Engineer: The target is a DUF7448 domain-containing protein from unclassified Caudoviricetes.

Target sequence: MSDLALSLLAESLIGKRVKSATTNSLTLDDGTVIELFESASDCCASAYGDWALADAVDLDAAITAVDLTSEEHEDYDSHYTTGELRIMHNQNPIALGDLYANSGNGGYYYSVLSVKVHLPTGGSIQTELISS

Starting minibinder: QSALQRLYTQLARRKLRNFRRRLSAFIRARRAGDGDDAIRRALRLALSALRDLLHFLERFRRRFPGFDFAQI

Backbone model:
């Protein structure tokens, strides 16, 4: 993910508050929805994301930053990337997106996990987070 | 226990539940005599969930090396 893409993602979220999550969607108090989804896959490869939320009392805190880290892994016959999309209030994570993308059988294929931000105004922002 | 560790714990428990759900679905499909394609799909989903869980637990262990995974 480029620095510009991360900055645009963060700009769309800063100042808002996290309200709830489902499996791969995070909803903010203004109706913004942040979806983690497989945007591409080949053969038997797959990518997915999973949101965790802080306790309800900690969610009464405005988003101040969005961070992304990722790591590539190589095992015997697999290649995959893991990542972490952190929704921050200052130094405290208030939501954590766990990111995973694998390269399928033998490590030969690929998958891509992306984020889509559905704005309450009807527009959206989409960017790639990790690829295998 | 830090805020990040609590979030990791939440994720680990959810991934374990998801794996258990997928494994149960595979076992049920075999016992019911579902078609081969349905059984293979159920197995593929269970193995994917297991891989996700194991990869996450390894990251958890590296980030929080003193954590007691019996809590999961």
């Amino acid at each position: 993910m480029s620095d510009l893409a991360l900055s645009l993602l963060a700009e769309s979220l800063i100042g808002k508050r996290v309200k709830s999550a489902t499996t791969n969607s995070l909803t903010l108090d203004d109706g913004t929805v942040i979806e983690l989804f497989e945007s591409a896959s080949d053969c038997c490869a797959s990518a997915y994301g999973d949101w965790a939320l802080a306790d309800a009392v900690d969610l009464d805190a405005a988003i101040t930053a969005v961070d992304l880290t990722s790591e590539e892994h190589e095992d015997y016959d697999s290649h995959y990337t893991t990542g972490e999309l952190r929704i921050m209030h200052n130094q405290n994570p208030i939501a954590l997106g766990d990111l995973y993308a694998n390269s399928g059988n033998g490590g030969y294929y690929y998958s891509v996990l992306s984020v889509k931000v559905h704005l309450p105004t009807g527009g959206s922002i989409q960017t790639e987070l990790i690829s295998s | 226990q830090s805020a990040l560790q609590r979030l990791y714990t939440q994720l680990a428990r959810r991934k374990l539940r998801n794996f258990r759900r997928r494994l149960s679905a595979f076992i049920r499909a075999r016992r019911a005599g579902d078609g081969d394609d349905a059984i293979r799909r159920a197995l593929r989903l269970a193995l994917s969930a297991l891989r996700d869980l194991l990869h996450f637990l390894e990251r958890f262990r590296r980030r929080f090396p003193g954590f007691d995974f019996a809590q999961i």

Analyst: All structures and binding effects discussed here are computed predictions, not measurements.

Engineer: What happens with A3V and Q10I in the binder's first helix, plus R59S in its second?

Analyst: The variant is predicted to bind much more weakly, with no reliable pose. Serine cannot replace binder Arg59's salt bridge to target Asp98, and is probably too short for its hydrogen bond to the target's Gly83 backbone. Isoleucine lacks the amide of binder Gln10, which bonds to the target's Leu53 backbone. Either loss could matter, as could extra bulk against target Pro93.

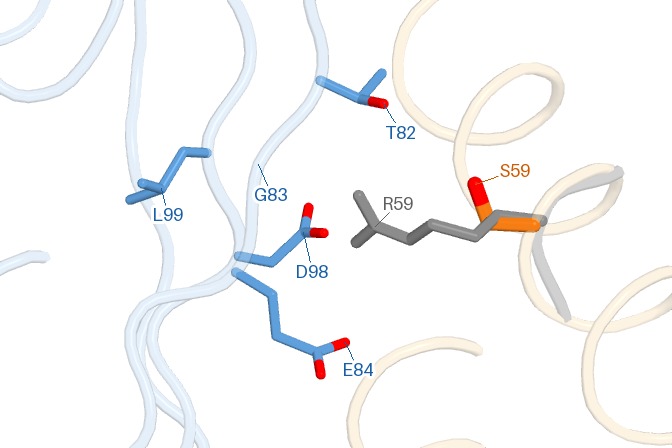
R59S overlaid on the starting pose near target Gly83, Glu84 and Asp98, with the old side chain gray, the new one orange and target residues blue. Here and below, any dashes link polar atoms that lie close in one sampled model; the text counts only contacts that most of the models share.

Engineer: What about L7A and K15R in helix 1, with R51H in helix 2?

Analyst: They are predicted to destabilize the complex greatly, and no clear pose emerges. In the template, still the starting design, Leu7 rests on target Ala52, Leu53, Pro93 and Leu96. Alanine probably leaves that hydrophobic patch underfilled, though the changes also affect binder Lys15's salt bridges and Arg51's contact with target Tyr100.

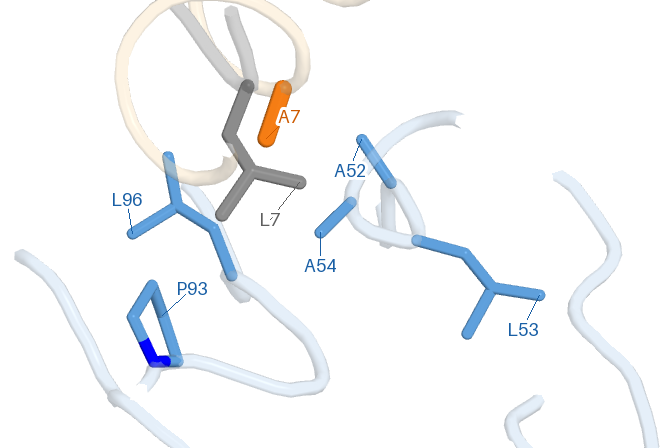
L7A beside target Ala52, Leu53, Pro93 and Leu96.

Engineer: And larger side chains in helix 1, L7W and Y8W?

Analyst: The modelled interaction gets much weaker, with no dependable placement. Tryptophan may be too bulky for binder Leu7's patch, and replacing binder Tyr8 removes the hydroxyl suited to its hydrogen bond with target Glu84.

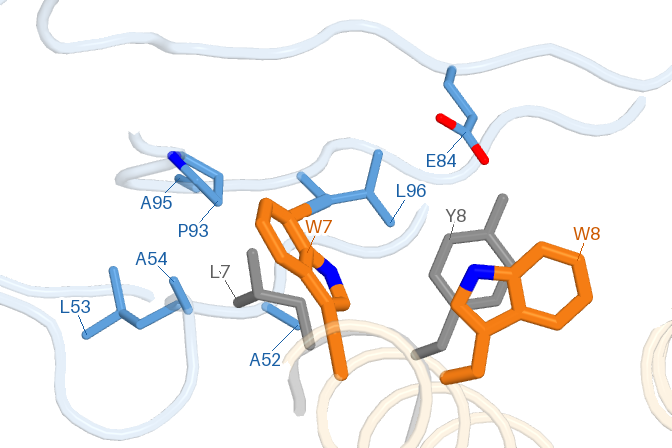
L7W and Y8W near target Glu84, Pro93 and Leu96.

Engineer: How do D52I and R63N in helix 2 fare?

Analyst: They are predicted to stabilize the complex, and this variant becomes the template. Binder Asp52 lies against target Tyr48, close to the like charge of target Asp98. Isoleucine removes that charge and packs against target Tyr100. This plausibly outweighs losing binder Arg63's salt bridge to target Glu84, which binder Arg59 takes over, but neither change is isolated.

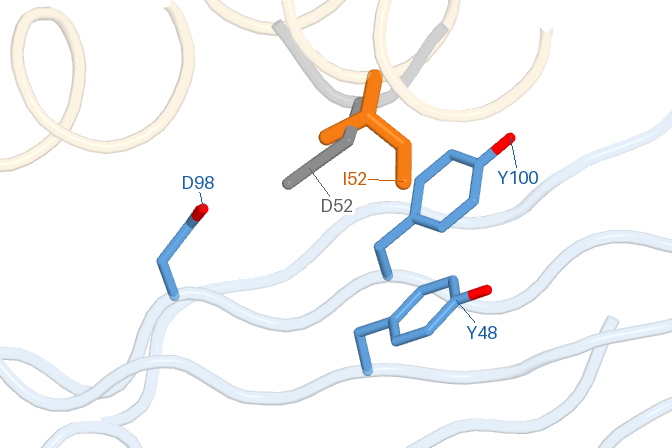
D52I among target Tyr48, Asp98 and Tyr100.

Engineer: What do L11F and R14I do in helix 1?

Analyst: Predicted binding is much weaker, and the binder shifts. Its Phe11 keeps leucine's contacts with target Leu96 and Asp98 but trades Ala52 for Gly97, while its Ile14 loses arginine's hydrogen bond to the target's Trp51 backbone. The larger ring or the missing bond may displace the helix.

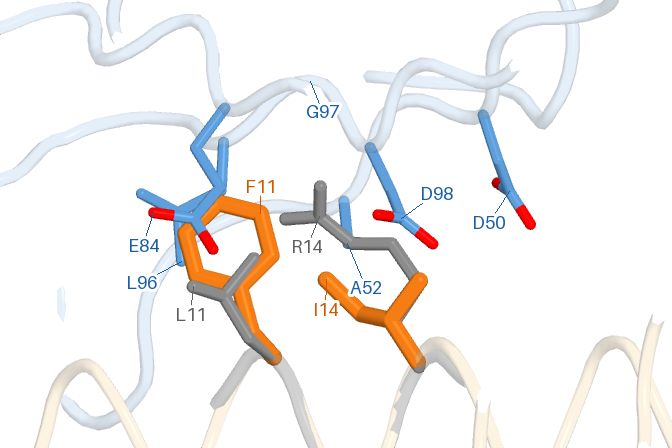
L11F and R14I near target Ala52, Leu96 and Asp98, with the template overlaid on the variant's pose.

Engineer: And R6F with Y8E, in the same helix?

Analyst: The pair is predicted to destabilize the complex severely, leaving its geometry uncertain. Binder Arg6 only grazes target Asp55, whereas binder Tyr8 packs against target Glu84 and Leu96. Glutamate there would swap a hydrogen bond to Glu84 for repulsion, a likely cost.

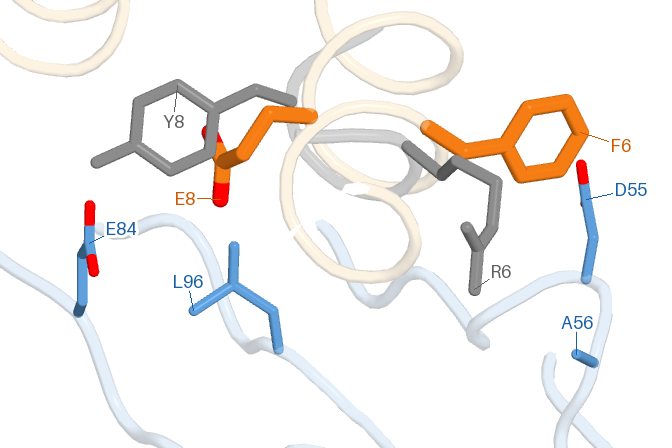
Y8E and R6F overlaid on the template's pose, near target Asp55, Glu84 and Leu96.

Engineer: What about one change in each helix, L11A and R59Q?

Analyst: The modelled interaction gets far weaker, without a credible pose. Alanine would give up much of binder Leu11's packing on target Ala52, Leu96 and Asp98. Neutral glutamine cannot keep binder Arg59's salt bridges to target Glu84 and Asp98.

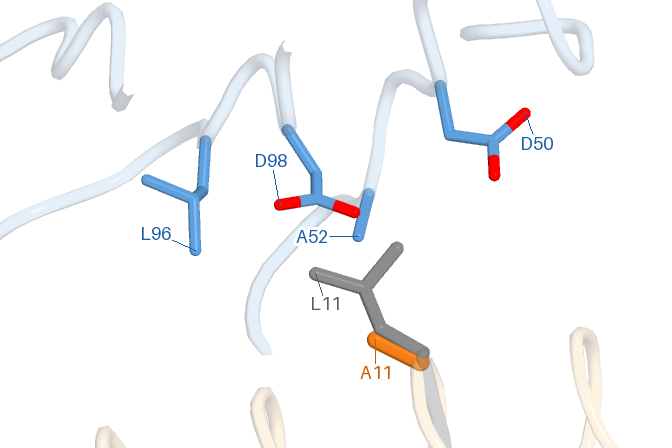
L11A overlaid on the template's pose, beside target Ala52, Leu96 and Asp98.

Engineer: Suppose the changes are L7S, K15Y and I52V?

Analyst: That variant is predicted to bind far more weakly, and its placement is unresolved. Serine puts a small polar group on binder Leu7's hydrophobic patch, tyrosine removes Lys15's salt bridge to target Asp98, and valine offers target Tyr100 less surface. Any of these could contribute.

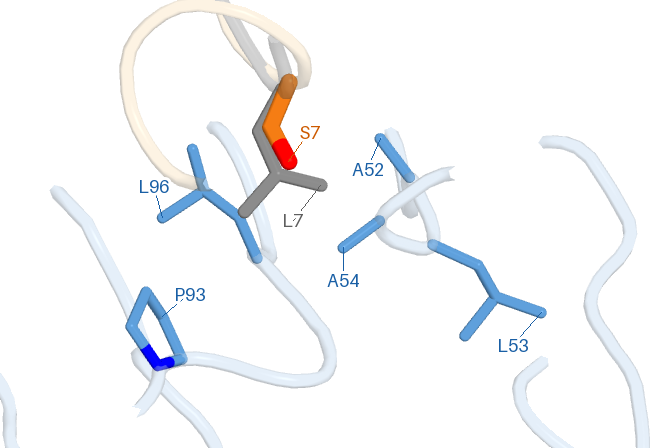
L7S overlaid on the template's pose, facing target Leu53, Pro93 and Leu96.

Engineer: How about Q10N in helix 1 and F56L in helix 2?

Analyst: They are predicted to destabilize the complex greatly. The shorter binder Asn10 loses glutamine's packing on target Ala52 and its hydrogen bond to the target's Leu53 backbone. Binder Leu56 gives up only a glancing contact with target Asp98, so lost reach at position 10 seems the likelier cause.

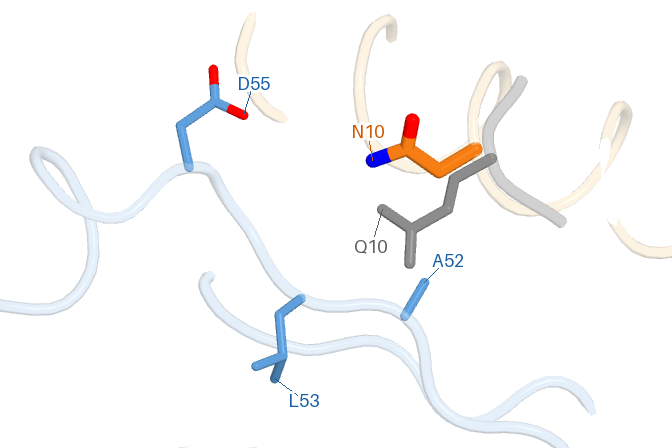
Q10N beside target Ala52 and Leu53.

Engineer: What comes of L7M in helix 1 with S48D in helix 2?

Analyst: The modelled interaction gets stronger, and both changes enter the template. Binder Met7 keeps leucine's contacts and adds target Ala54, Ile94 and Ala95, suggesting that a long, flexible chain fits this patch. Binder Ser48 has no steady partner, whereas Asp48 hydrogen-bonds to target Tyr100 and Asn102. Binder Arg51 also engages that tyrosine, so both helices may contribute.

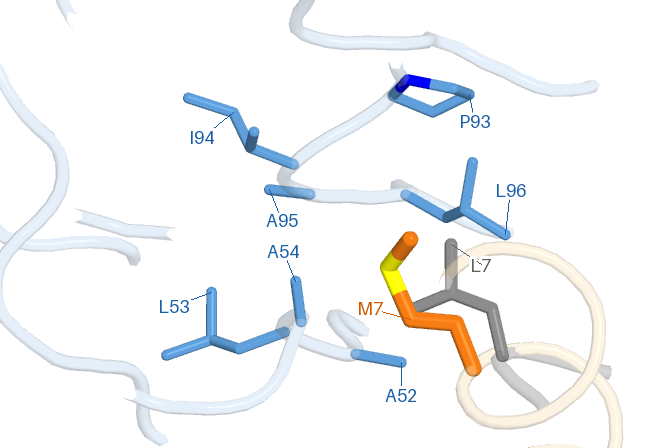
L7M against target Ala52 to Ala54 and Pro93 to Leu96.

Engineer: And M7V with D48Q, at those same positions?

Analyst: This variant is predicted to bind much more weakly. Short, branched binder Val7 reaches only target Leu96. Binder Gln48 still lies against target Tyr100 but loses aspartate's hydrogen bonds, perhaps because the longer amide fits less well.

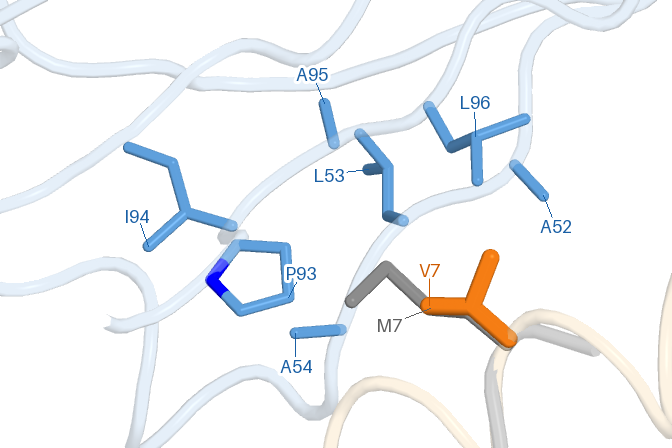
M7V beside target Ala52, Pro93 and Leu96.

Engineer: What about R44Q and I52L in helix 2?

Analyst: The modelled interaction gets weaker. Binder position 44 only brushes the target either way. Binder Ile52 touches target Tyr48 and Tyr100 in this template, while Leu52 keeps only Tyr100, so the side chain's branching may matter.

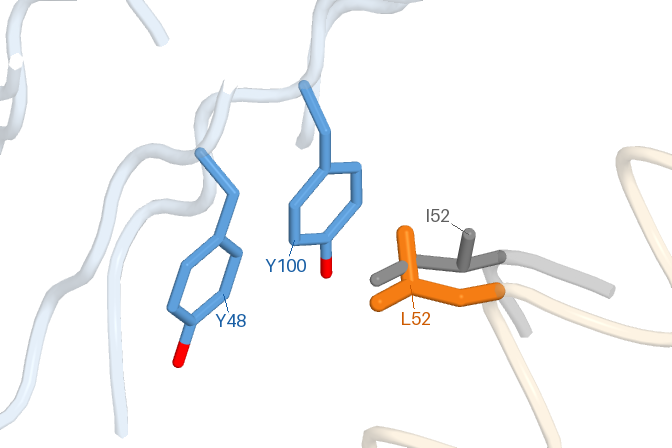
I52L beside target Tyr48 and Tyr100.

Engineer: How does the combination L11N, R14F and F56Y do?

Analyst: It is predicted to destabilize the complex severely. Polar binder Asn11 retains target Ala52 but loses leucine's packing on Asp50, Leu96 and Asp98. Binder Phe14 forfeits arginine's salt bridge to target Asp50 and its bond to the Trp51 backbone. Binder Tyr56 still meets target Asp98, which points toward the helix 1 losses.

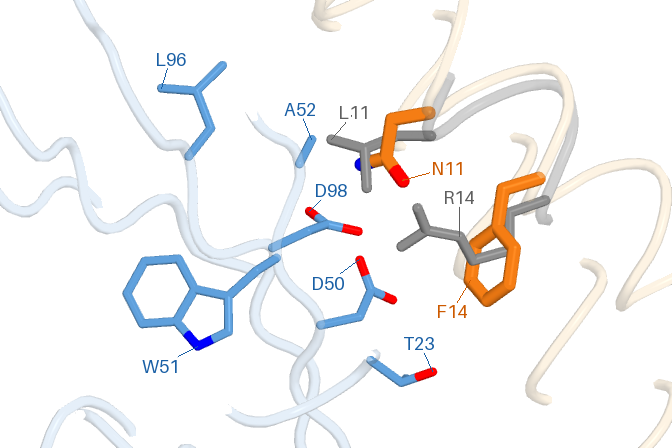
L11N and R14F near target Asp50, Trp51, Ala52 and Leu96.

Engineer: And two lysines, L11K and R59K?

Analyst: Predicted binding is far weaker, with no trustworthy pose. Despite nearby acids, binder Lys11 would place a charge against hydrophobic target Ala52 and Leu96. Binder Lys59 stays positive but may not span target Glu84 and Asp98 as arginine's broad tip does.

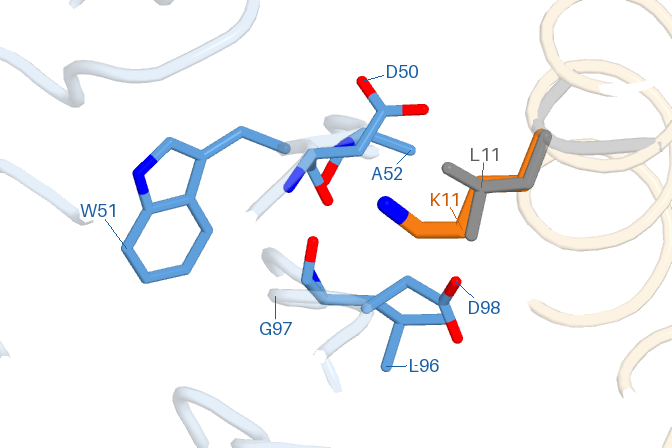
L11K overlaid on the template's pose, near target Asp50, Ala52, Leu96 and Asp98.

Engineer: What about R6V and Y8I in helix 1, with H55V in helix 2?

Analyst: The variant is predicted to bind more weakly. Binder Val6 loses salt bridges to target Asp55 and Asp58, and binder Ile8 loses the hydrogen bond to target Glu84. Binder Val55 still touches target Tyr80, but without histidine's hydrogen bond to it or contact with target His73. These sites appear to want polar groups.

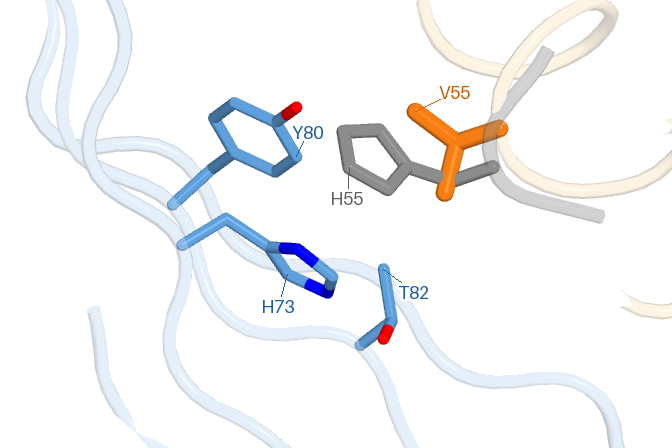
H55V near target His73, Tyr80 and Thr82.

Engineer: What if A3L accompanies N63R, restoring the original arginine?

Analyst: Together they are predicted to destabilize the complex. Binder Leu3 gains packing on target Ala54 and Asp58, but binder Arg63 finds no steady partner. The binder's Leu4, Met7 and Leu11 lose target Arg86, Ile94 and Leu96 respectively, so helix 1 may sit less well.

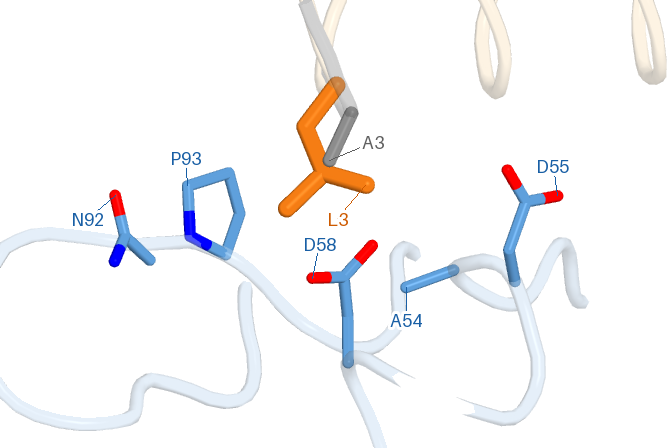
A3L near target Ala54, Asp58 and Pro93.

Engineer: How do R51H and I52A, neighbors in helix 2, fare?

Analyst: The modelled interaction gets weaker. Binder Arg51 hydrogen-bonds to target Ser78 and Tyr100 and leans on Tyr80, whereas histidine only skims Tyr100. Binder Ala52 keeps target Tyr100 but loses Tyr48. Shortening both residues probably loosens their hold on this aromatic surface.

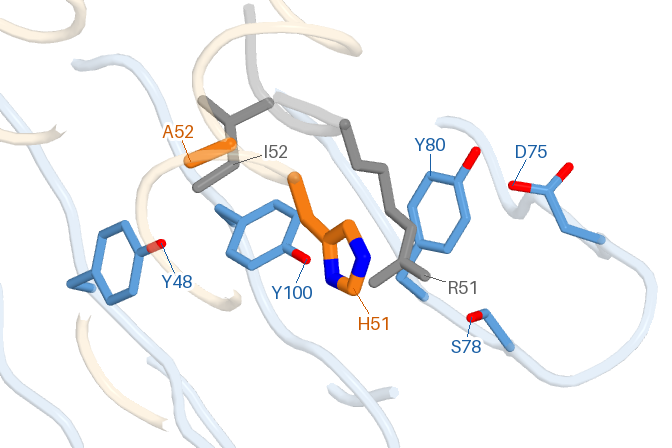
R51H and I52A near target Tyr48, Ser78, Tyr80 and Tyr100.

Engineer: And L47K, R51H and F56L, all in helix 2?

Analyst: This variant is predicted to bind more tightly and becomes the template. Binder Leu47 has no steady contact, but Lys47 forms a salt bridge with target Asp77 and a hydrogen bond with target Ser78. Binder His51, here beside Ile52, packs against target Tyr80 and Tyr100 and bonds to the latter, while binder Leu56 mostly withdraws from target Asp98. Lysine is a plausible source of the gain, since the other changes also appear in variants predicted to be weaker, but it is never tested alone.

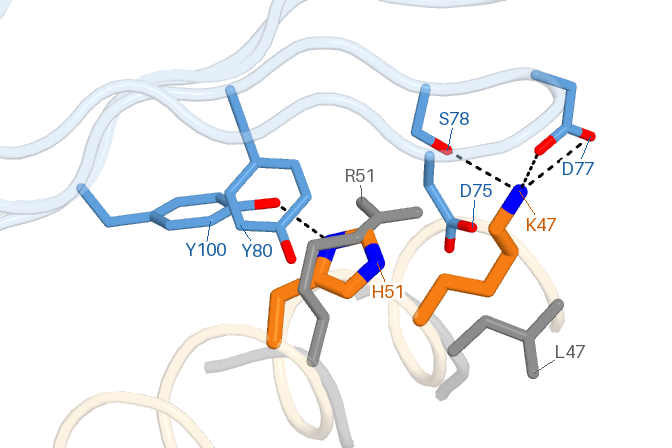
R51H and L47K near target Asp77, Ser78, Tyr80 and Tyr100.

Engineer: Which design is best overall?

Analyst: The one carrying L7M, L47K, S48D, R51H, D52I, F56L and R63N. It is predicted to bind much more tightly than the start, with a confidently modelled interface.

Final sequence: QSALQRMYTQLARRKLRNFRRRLSAFIRARRAGDGDDAIRRALRLAKDALHILLHLLERFRRNFPGFDFAQI

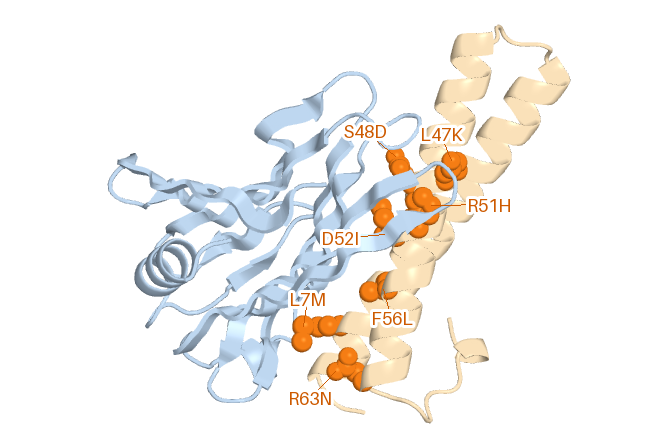
The final complex, with the target pale blue, the binder pale orange and side chains that differ from the start as orange spheres.

Engineer: What does this target want from a binder?

Analyst: Because the changes come in groups, individual preferences are inferences. On binder helix 1, the predictions favor flexible, hydrophobic Met7 and aliphatic Leu11 over the target's Ala52 and Leu96 patch. Around them, binder Tyr8 and Gln10 offer packing and polar groups with enough reach, while Arg6, Arg14 and Lys15 pair with target aspartates.

On helix 2, they favor binder Asp48 for hydrogen bonds, Ile52 for packing and His55 for both, against the target's tyrosines. Positive binder Lys47 suits target Asp77, and binder Arg59 spans target Glu84 and Asp98.

They disfavor small or very bulky residues at binder positions 7 and 11, polar ones at either, acids facing target Glu84 or Asp98, and replacements that drop the polar contacts of binder Arg14 or Arg59.